# Nanobody Swaps on an HD Domain: Working Through One Interface

How does a binder grip a surface that offers greasy patches and charge side by side? The target is an HD domain-containing protein from Bacteria. Its site sets Phe82, Leu83 and Leu87 among acids (Asp34, Glu35, Asp74, Glu75, Glu85), with bases at Lys116, Arg136 and Lys173. A binder must cover the nonpolar surface while giving the charges suitable partners.

The binder is a nanobody, which makes contact mainly through three loops: CDR1, CDR2 and CDR3. Every structure and every outcome here is computed; nothing has been measured in the lab. Residues are numbered sequentially along each chain shown.

Target sequence: MNTDRLLHGTFTGADEFCDELFAYLTAVGQSQYDETVTQLEHARQTAALAEADGYDQAAQVAALLHDIGHLLLDEHDAHHNFLAEDLHHEIVGARYLTRWFGPDIGTPVALHVKAKRYLVATDPAYANSLSVASTRSLRVQGGPMTGREVDAFLCLPHADLAIALRRWDDNAKRAGVAVPELDHWRPAVCRLVNEASAVV

Starting nanobody: QVQLQESGGGLVQAGGSLRLSCAASGNKVFFNKMGWYRQAPGKEREFVAGIIGSRTIYDDSVKGRFTISRDNAKNTVYLQMNSLKPEDTAVYYCAAYSYASDDDYWGQGTQVTVSS

Folding the sequences together gives this model.
């Protein structure tokens, strides 16, 4: 596992970057997301939902990598980032993704946790699907967005993609669903990292 | 509704041992991340030990003295506390994190008192 290179290193080309990224995801993504799926299975399902909804390659890569902050924190800083109140996985992940892919990938990831507050405020079916425990935790996180907060959120760049990402994230935990392997997204990863001029 | 229930706290003399247990109760719950925090009077709650999958993490103040383990079949985490010191006196809280919900779950706490 070559985490220092992924965090702080350089690469000679997009294929080398993708090789190291996918090797990392494969190595650390075997841990359980929930009782049903691994972290890697969750990542692939999220990207497959974006693809099935007809979203472009940038959205699919944002979906594939949206939880990379969890993997980074769990492997390298779990002591300080164990619970949600201490954990800012979407910000850690967004910062990492912005470095390699730019803000069009990083920004929807930064916003996808906050999009839960938006959906609770604006979608009664979504709000009604929350458990009692999730409702209590949401209140600590700031609760449903106010009307002013909703208006401000919708003005943010990529708010619509962050909302869609939230919905894919929530649905990406199905057992036995046939979804593509990581290499399915290699052309997209390579193109996007080259477009961001993050390698050579 | 998910509840975390701690047990095993109590009074013990310095140098002694206690074993804490925390069982998650409720339907359809699984926590890959479970652990223990503690809070002494007038102090902030602090991380003690955690487990992510099979990987264990310890605060430096307890490393070598405390051991966290779990029984996945029972969704239960244990904290074996050896070589206890008076500064270990605190309310010990079980905690769990759900990736799917991005939610923290807390037990009610169990008192551990180490007398010298």
């Amino acid at each position: 596992m070559n985490t220092d290179r992924l965090l702080h290193g350089t690469f000679t080309g997009a294929d080398e970057f993708c090789d190291e990224l996918f090797a990392y995801l494969t190595a650390v993504g075997q841990s359980q997301y929930d009782e049903t799926v691994t972290q890697l299975e969750h990542a692939r399902q999220t990207a497959a939902l974006a693809e099935a909804d007809g979203y472009d390659q940038a959205a699919q890569v944002a979906a594939l990598l949206h939880d990379i902050g969890h993997l980074l924190l769990d492997e390298h800083d779990a002591h300080h980032n164990f619970l949600a109140e201490d954990l800012h996985h979407e910000i850690v992940g967004a910062r990492y993704l912005t470095r390699w892919f730019g803000p069009d990938i990083g920004t929807p990831v930064a916003l996808h946790v906050k999009a839960k507050r938006y959906l609770v405020a604006t979608d009664p079916a979504y709000a009604n699907s929350l458990s009692v425990a999730s409702t209590r935790s949401l209140r600590v996180q700031g609760g449903p967005m106010t009307g002013r907060e909703v208006d401000a959120f919708l003005c943010l760049p990529h708010a619509d993609l962050a909302i869609a990402l939230r919905r894919w994230d929530d649905n990406a935990k199905r057992a036995g669903v046939a979804v593509p392997e990581l290499d399915h997204w290699r052309p997209a990863v390579c193109r996007l990292v080259n477009e961001a001029s993050a390698v050579v | 509704q998910v509840q975390l229930q701690e047990s095993g706290g109590g009074l013990v003399q310095a140098g002694g041992s206690l074993r804490l247990s925390c069982a998650a109760s409720g339907n359809k719950v699984f926590f890959n991340k479970m652990g223990w925090y503690r809070q002494a009077p007038g102090k902030e709650r602090e991380f003690v030990a955690g487990i992510i999958g099979s990987r264990t993490i310890y605060d430096d103040s307890v490393k070598g003295r405390f051991t966290i383990s779990r029984d996945n079949a029972k969704n239960t985490v244990y904290l074996q506390m050896n070589s206890l010191k008076p500064e270990d006196t605190a309310v010990y809280y079980c905690a769990a994190y759900s990736y799917a919900s991005d939610d923290d779950y807390w037990g009610q706490g169990t008192q551990v008192t180490v007398s010298s």

Each variant carries one or two swaps and is compared with the incumbent, the best design so far. The starting nanobody is the first incumbent.

## Phenylalanine 30 to tyrosine, methionine 34 to valine

What happens when CDR1 gains a hydroxyl at position 30 and a smaller side chain at 34? The variant scores below the incumbent, which stays. Binder Phe30 lies against target Gln32, Asp34 and Glu35, and Tyr30 covers the same three. Position 34 only grazes Phe82 before and after. Elsewhere, binder Asp59 loses a hydrogen bond to His79. The contacts at the swapped positions don't explain the drop.

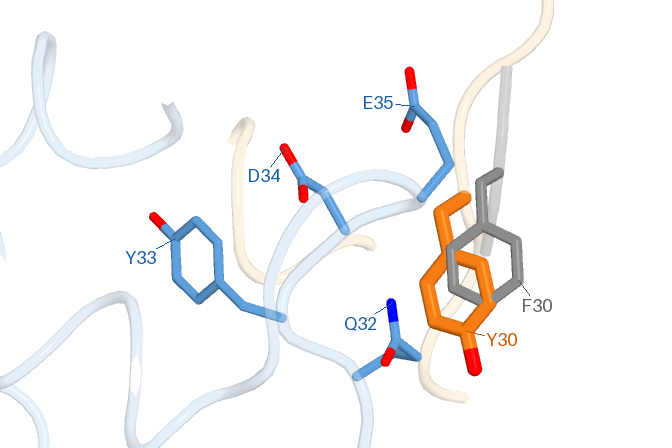
Close-up of phenylalanine 30 to tyrosine, with the old side chain in gray, the new one in orange and target residues Gln32, Tyr33, Asp34 and Glu35 in blue. Each close-up shows one of several predicted models, with close polar atoms joined by dashes; some don't hold up in repeat predictions, and the text doesn't count them.

## Isoleucine 51 to serine, tyrosine 99 to serine

Can small, polar serine stand in at both a CDR2 and a CDR3 position? Predicted affinity falls sharply, and the incumbent stays. Ile51 has only slight contact with target Phe82, and so does Ser51. Tyr99 does more: it rests against Tyr33 and His70 and hydrogen-bonds to Asp74. Ser99 keeps none of that, making only a hydrogen bond to the backbone of Tyr33. The lost aromatic surface at 99 is a likely cost, though the swaps were not tested apart.

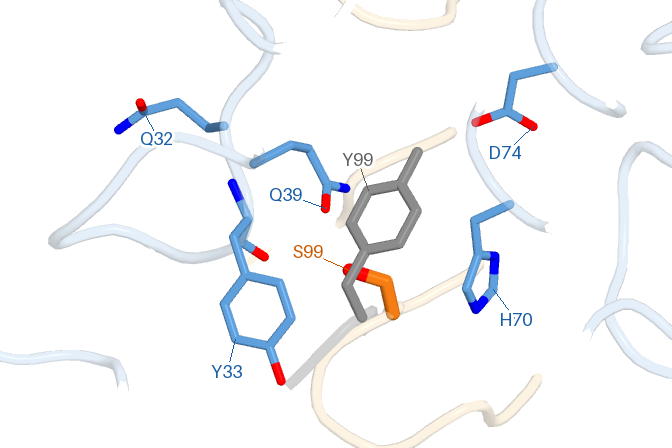
Close-up of tyrosine 99 to serine, with target residues Gln32, Tyr33, Gln39, His70 and Asp74.

## Phenylalanine 30 to leucine, alanine 100 to methionine

Will a flexible, nonpolar side chain serve in place of the CDR1 ring, with a longer one in CDR3? The modelled interface deteriorates badly, and the incumbent stays. Phe30 touches Gln32, Asp34 and Glu35 on the target, while Ala100 sits against Tyr33. For the variant, the prediction settles on no reliable placement, so there are no new contacts to read. Leucine's lack of an aromatic ring may matter, but the larger residue at 100 could be equally to blame.

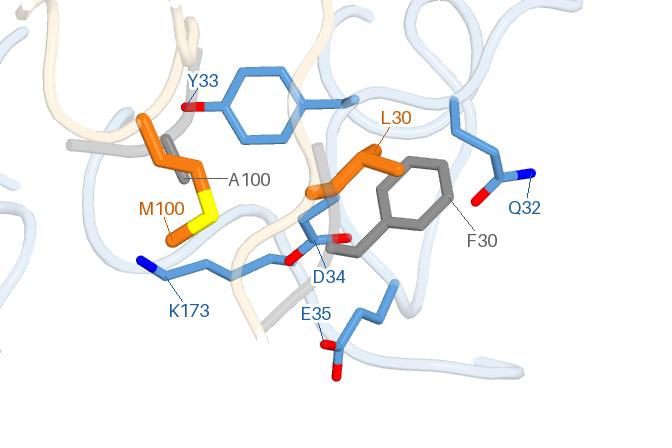
Close-up of phenylalanine 30 to leucine and alanine 100 to methionine, with target residues Gln32, Tyr33, Asp34, Glu35 and Lys173.

## Aspartate 103 to alanine

How much does the acid at CDR3 position 103 contribute? Take it away and the variant scores below the incumbent, which stays. Asp103 forms a salt bridge with target Lys116, hydrogen-bonds to Ser134 and touches Ser137. Ala103 merely rests against Ala133. Since this swap stands alone, the likely reason is direct: alanine has no charge to offer Lys116.

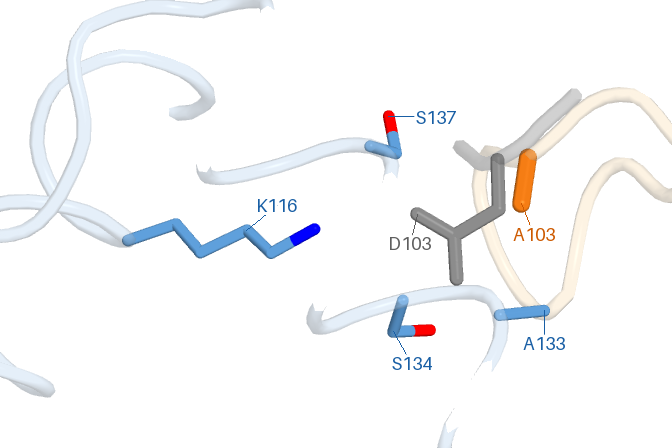
Close-up of aspartate 103 to alanine, with target residues Lys116, Ala133, Ser134 and Ser137.

## Tyrosine 99 to arginine, aspartate 104 to glutamate

Could CDR3 profit from a positive charge at 99 and a longer acid at 104? Predicted affinity falls, so the incumbent stays. Arg99 still lies against Tyr33 and His70, and it gains a salt bridge with Asp67 and a hydrogen bond to Gln39, but it gives up the hydrogen bond to Asp74. Asp104 touches Leu83 and Ala84, and its side chain hydrogen-bonds to the backbone of Ala84 and Glu85. Glu104 keeps only a faint contact with Leu83. That lost anchoring may outweigh the new charge pair, though the two swaps can't be separated.

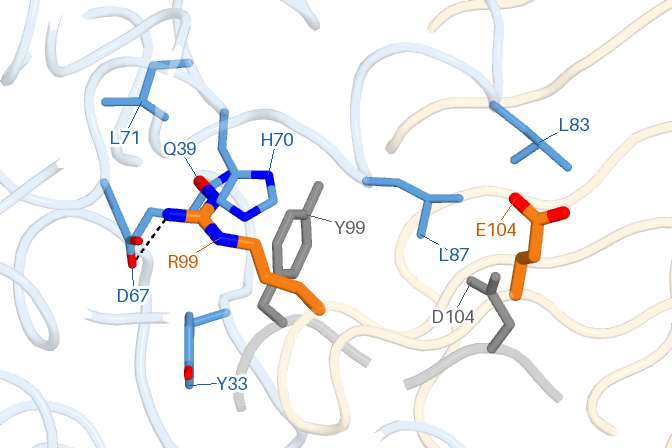
Close-up of tyrosine 99 to arginine and aspartate 104 to glutamate, with target residues Tyr33, Gln39, Asp67, His70, Leu71, Leu83 and Leu87.

## Glycine 50 to histidine

What if CDR2 position 50, which has no side chain, receives an imidazole ring? The variant scores far below the incumbent, which stays. Gly50 hardly meets target Phe82. His50 reaches Ala78, His79 and Phe82 and hydrogen-bonds to the backbone of Ala78. Those local gains don't explain the result. The binder's pose also shifts, however, and Phe47 loses its contact with Phe82, so the cost may lie in the rearrangement.

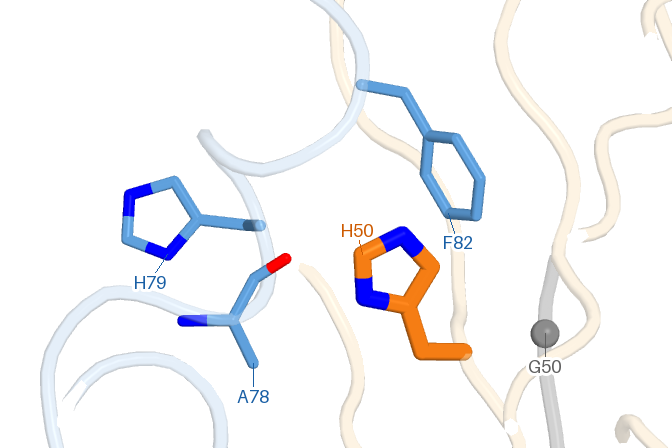
Close-up of glycine 50 to histidine, with target residues Ala78, His79 and Phe82.

## Alanine 100 to aspartate, aspartate 102 to arginine

Does moving charge around within CDR3 help? The modelled interface deteriorates sharply, and the incumbent stays. Ala100 leaves Tyr33, and Asp100 instead forms a salt bridge with target Lys173. Arg102 settles against His89 and Val113, while the backbone hydrogen bond from position 102 to Gln141 disappears. Nearby, Ser101 loses its backbone hydrogen bond to Lys116, and Tyr97 its contact with His70. One new charge pair perhaps doesn't repay this disruption; which swap causes it is unresolved.

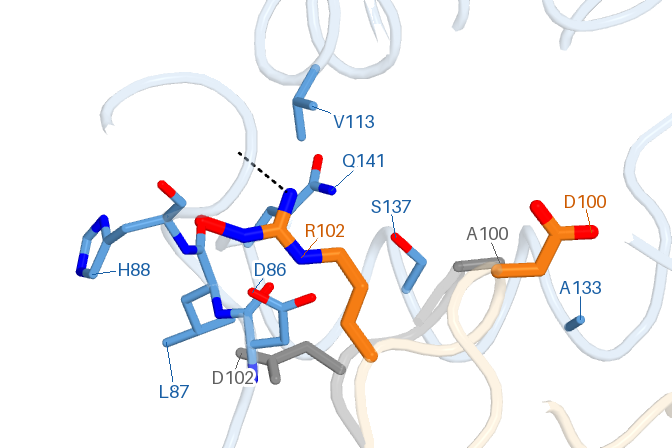
Close-up of alanine 100 to aspartate and aspartate 102 to arginine, the old binder laid onto the new pose, with target residues Asp86, Leu87, His88, Val113, Ala133, Ser137 and Gln141.

## Lysine 33 to arginine

Both side chains are positive, so does it matter which one CDR1 presents at 33? It does: predicted affinity rises, and this variant becomes the incumbent, carrying Arg33 forward. Lys33 forms a salt bridge with target Asp74, hydrogen-bonds to the backbone of Asn81 and Phe82, and lies against Phe82. Arg33 keeps the salt bridge and the Phe82 contacts, exchanges the Asn81 hydrogen bond for one to the backbone of Leu73, and adds contact with Leu87. Arginine's larger side chain probably lets it keep the charge pair while covering more surface.

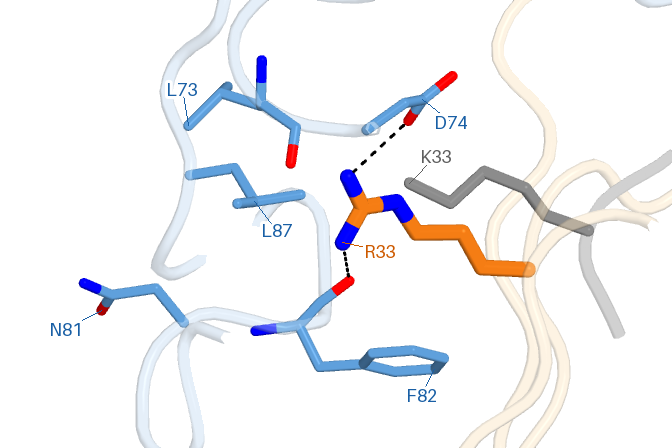
Close-up of lysine 33 to arginine, with target residues Leu73, Asp74, Asn81, Phe82 and Leu87.

## Aspartate 104 to lysine, tyrosine 105 to arginine

Asp104 sits close to target Glu85, so would positive charge suit this end of CDR3 better? The variant scores far below the incumbent, which stays. Lys104 does form a salt bridge with Glu85, and it keeps the hydrogen bonds to the backbone of Ala84 and Glu85. Tyr105 had only light contact with Ala133 and Arg136; Arg105 now presses against Arg136. Repulsion between those two positive charges is a possible cost, but the paired swaps leave it unproven.

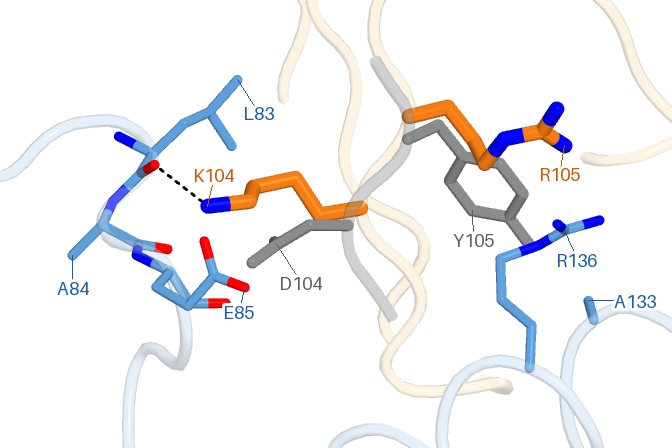
Close-up of aspartate 104 to lysine and tyrosine 105 to arginine, with target residues Leu83, Ala84, Glu85, Ala133 and Arg136.

## Glycine 50 to leucine, arginine 55 to lysine

What does CDR2 gain from a nonpolar side chain at 50 together with a different base at 55? The modelled interface improves, and both swaps carry forward in the new incumbent. Gly50 hardly met target Phe82; Leu50 lies firmly against it. Lys55 preserves Arg55's hydrogen bond to the backbone of Asp74. Arg33 loses its backbone hydrogen bonds to Leu73 and Phe82, yet the balance is favorable. Added nonpolar contact with Phe82 is a plausible reason, though the pair shares the credit.

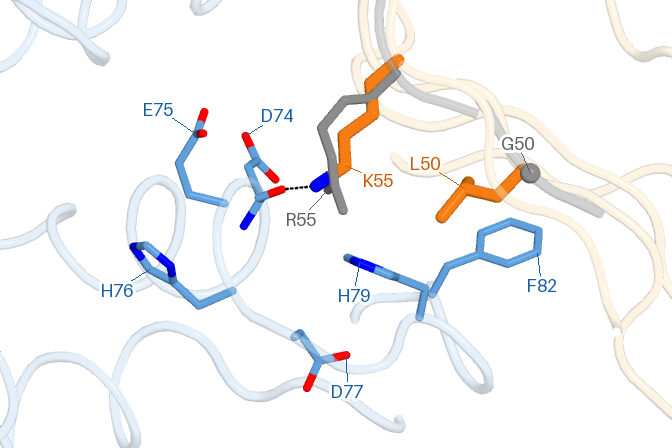
Close-up of glycine 50 to leucine and arginine 55 to lysine, with target residues Asp74, Glu75, His76, Asp77, His79 and Phe82.

## Phenylalanine 30 to valine

Is a compact nonpolar side chain enough at CDR1 position 30? Predicted affinity falls steeply, and the incumbent stays. Val30 still meets target Asp34 and Glu35 but no longer reaches Gln32. Tested alone, this swap suggests that position 30 needs more than a nonpolar character: valine is smaller than phenylalanine and has no ring.

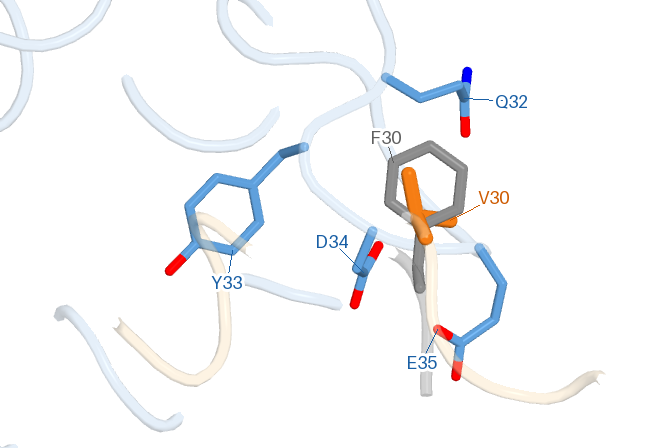
Close-up of phenylalanine 30 to valine, with target residues Gln32, Tyr33, Asp34 and Glu35.

## Aspartate 104 to histidine

Can an imidazole replace the CDR3 acid next to Glu85? The variant scores far below the incumbent, which stays. Asp104 touches Leu83 and Ala84 and hydrogen-bonds to the backbone of Ala84 and Glu85. With His104 the model finds no dependable placement, so no replacement contacts can be described. The spot may simply favor a compact side chain; histidine is bulkier, as are the glutamate and lysine tried earlier.

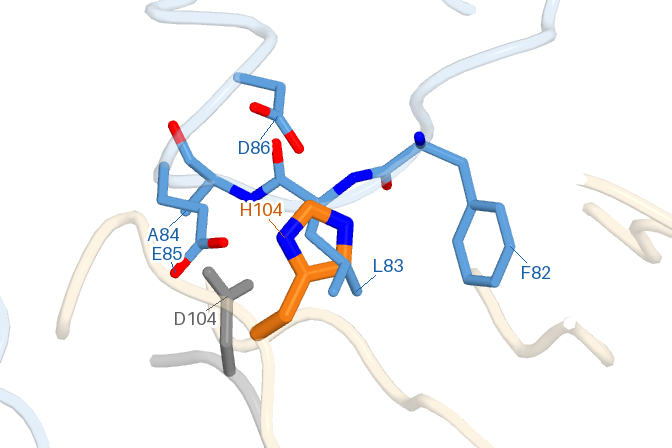
Close-up of aspartate 104 to histidine, the variant laid onto the earlier design's pose, with target residues Phe82, Leu83, Ala84, Glu85 and Asp86.

## Phenylalanine 30 to lysine, isoleucine 52 to arginine

With so many acids on the target, do two extra positive charges pay off? The modelled interface deteriorates badly, and the incumbent stays. In CDR2, Arg52 keeps Ile52's contact with Asp74 and adds salt bridges with Asp74 and Asp77. In CDR1, Lys30 touches only Asp34, where Phe30 also covered Gln32 and Glu35. The lost aromatic surface may cost more than the new charge pairs return, although the swaps came together.

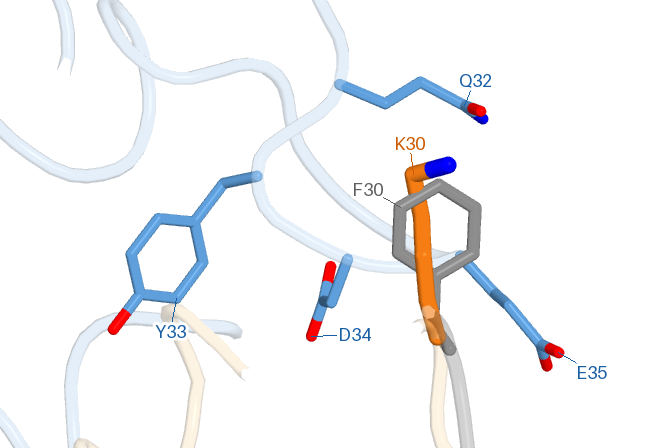
Close-up of phenylalanine 30 to lysine, with target residues Gln32, Tyr33, Asp34 and Glu35.

## Isoleucine 57 to threonine, aspartate 103 to glutamate

If 103 keeps its acid but lengthens it, and CDR2 position 57 turns polar, what follows? Predicted affinity falls sharply, and the incumbent stays. Ile57 has no steady target contact, whereas Thr57 hydrogen-bonds to Asp77. Asp103 hydrogen-bonds to Ser137; Glu103 touches Ser137 and Ala133 without that bond. Contacts made by Tyr37, Phe47 and Lys55 also weaken. Glutamate's extra length may misplace the acid, but the pair can't be untangled.

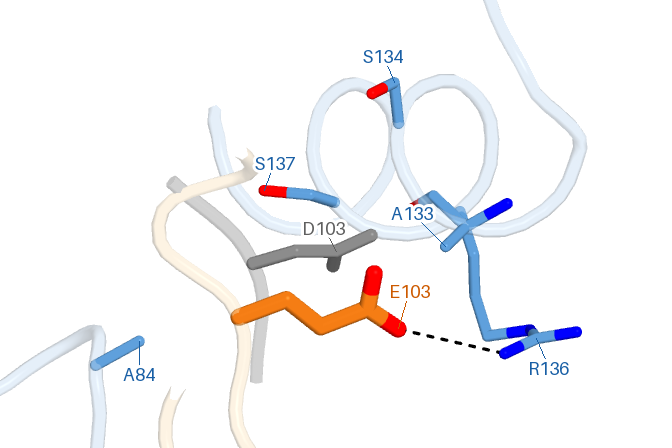
Close-up of aspartate 103 to glutamate, with target residues Ala84, Ala133, Ser134, Arg136 and Ser137.

## Tyrosine 99 to phenylalanine, aspartate 104 to glutamate

Does CDR3 position 99 need its hydroxyl, or only its ring, when 104 is also lengthened? The variant scores far below the incumbent, which stays. Tyr99 rests against target Tyr33, Gln39, His70 and Asp74, and hydrogen-bonds to Asp74. The variant has no trustworthy placement, so its contacts are unknown. Phenylalanine cannot make the side-chain hydrogen bond to Asp74, a possible cost, but Glu104 may share the blame.

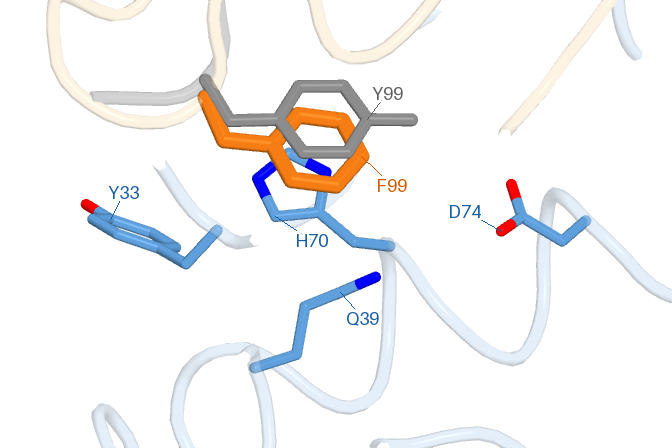
Close-up of tyrosine 99 to phenylalanine, with target residues Tyr33, Gln39, His70 and Asp74.

## Leucine 50 to tyrosine

Would an aromatic ring meet Phe82 better than leucine does? Predicted affinity stays about level, so the incumbent keeps Leu50. Both side chains lie against target Phe82. Around Tyr50, binder Tyr37 trades its hydrogen bond to the backbone of Phe82 for contact with Leu83, and Asp102 gains a salt bridge with Arg166. Either side chain probably offers enough surface to cover Phe82.

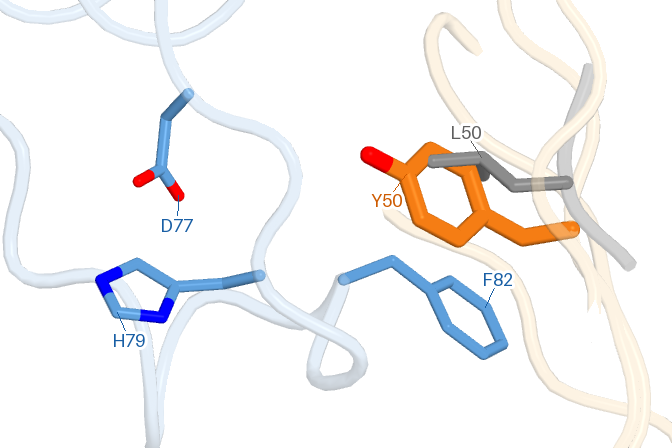
Close-up of leucine 50 to tyrosine, with target residues Asp77, His79 and Phe82.

## The design that remains

The overall best is the starting nanobody with lysine 33 to arginine, glycine 50 to leucine and arginine 55 to lysine. It is predicted to bind far better than the start, with a confidently modelled interface.

Final nanobody: QVQLQESGGGLVQAGGSLRLSCAASGNKVFFNRMGWYRQAPGKEREFVALIIGSKTIYDDSVKGRFTISRDNAKNTVYLQMNSLKPEDTAVYYCAAYSYASDDDYWGQGTQVTVSS

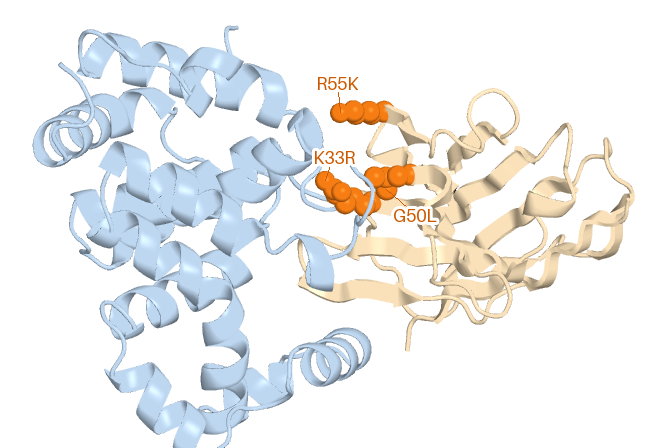
The whole final complex, with the target in pale blue, the binder in pale orange and the side chains that differ from the start as orange spheres.

## What this target wants from a binder

The predictions favor a positive side chain at 33 to pair with Asp74, with arginine ahead of lysine. At 50 they favor a side chain that covers Phe82: leucine and tyrosine score alike, while histidine fares far worse for reasons the contacts leave open. Lysine at 55 is compatible with the best design, but its own effect is untested.

Phenylalanine is the safest choice at 30. Valine alone is heavily penalized, and tyrosine, leucine and lysine also lose ground, each alongside another swap. Tyrosine looks best kept at 99, where serine, arginine and phenylalanine all came in losing pairs.

Aspartate is favored at 103, facing Lys116 and Ser137: alanine alone scores lower, and glutamate does so in a pair. It is favored at 104 too, despite nearby Glu85. Histidine alone fares far worse there, and glutamate and lysine fall short in company.

The broader caution is against chasing charge for its own sake. Several variants gained salt bridges and still scored lower, so a new charge pair should not come at the expense of aromatic contacts or a well-placed CDR3.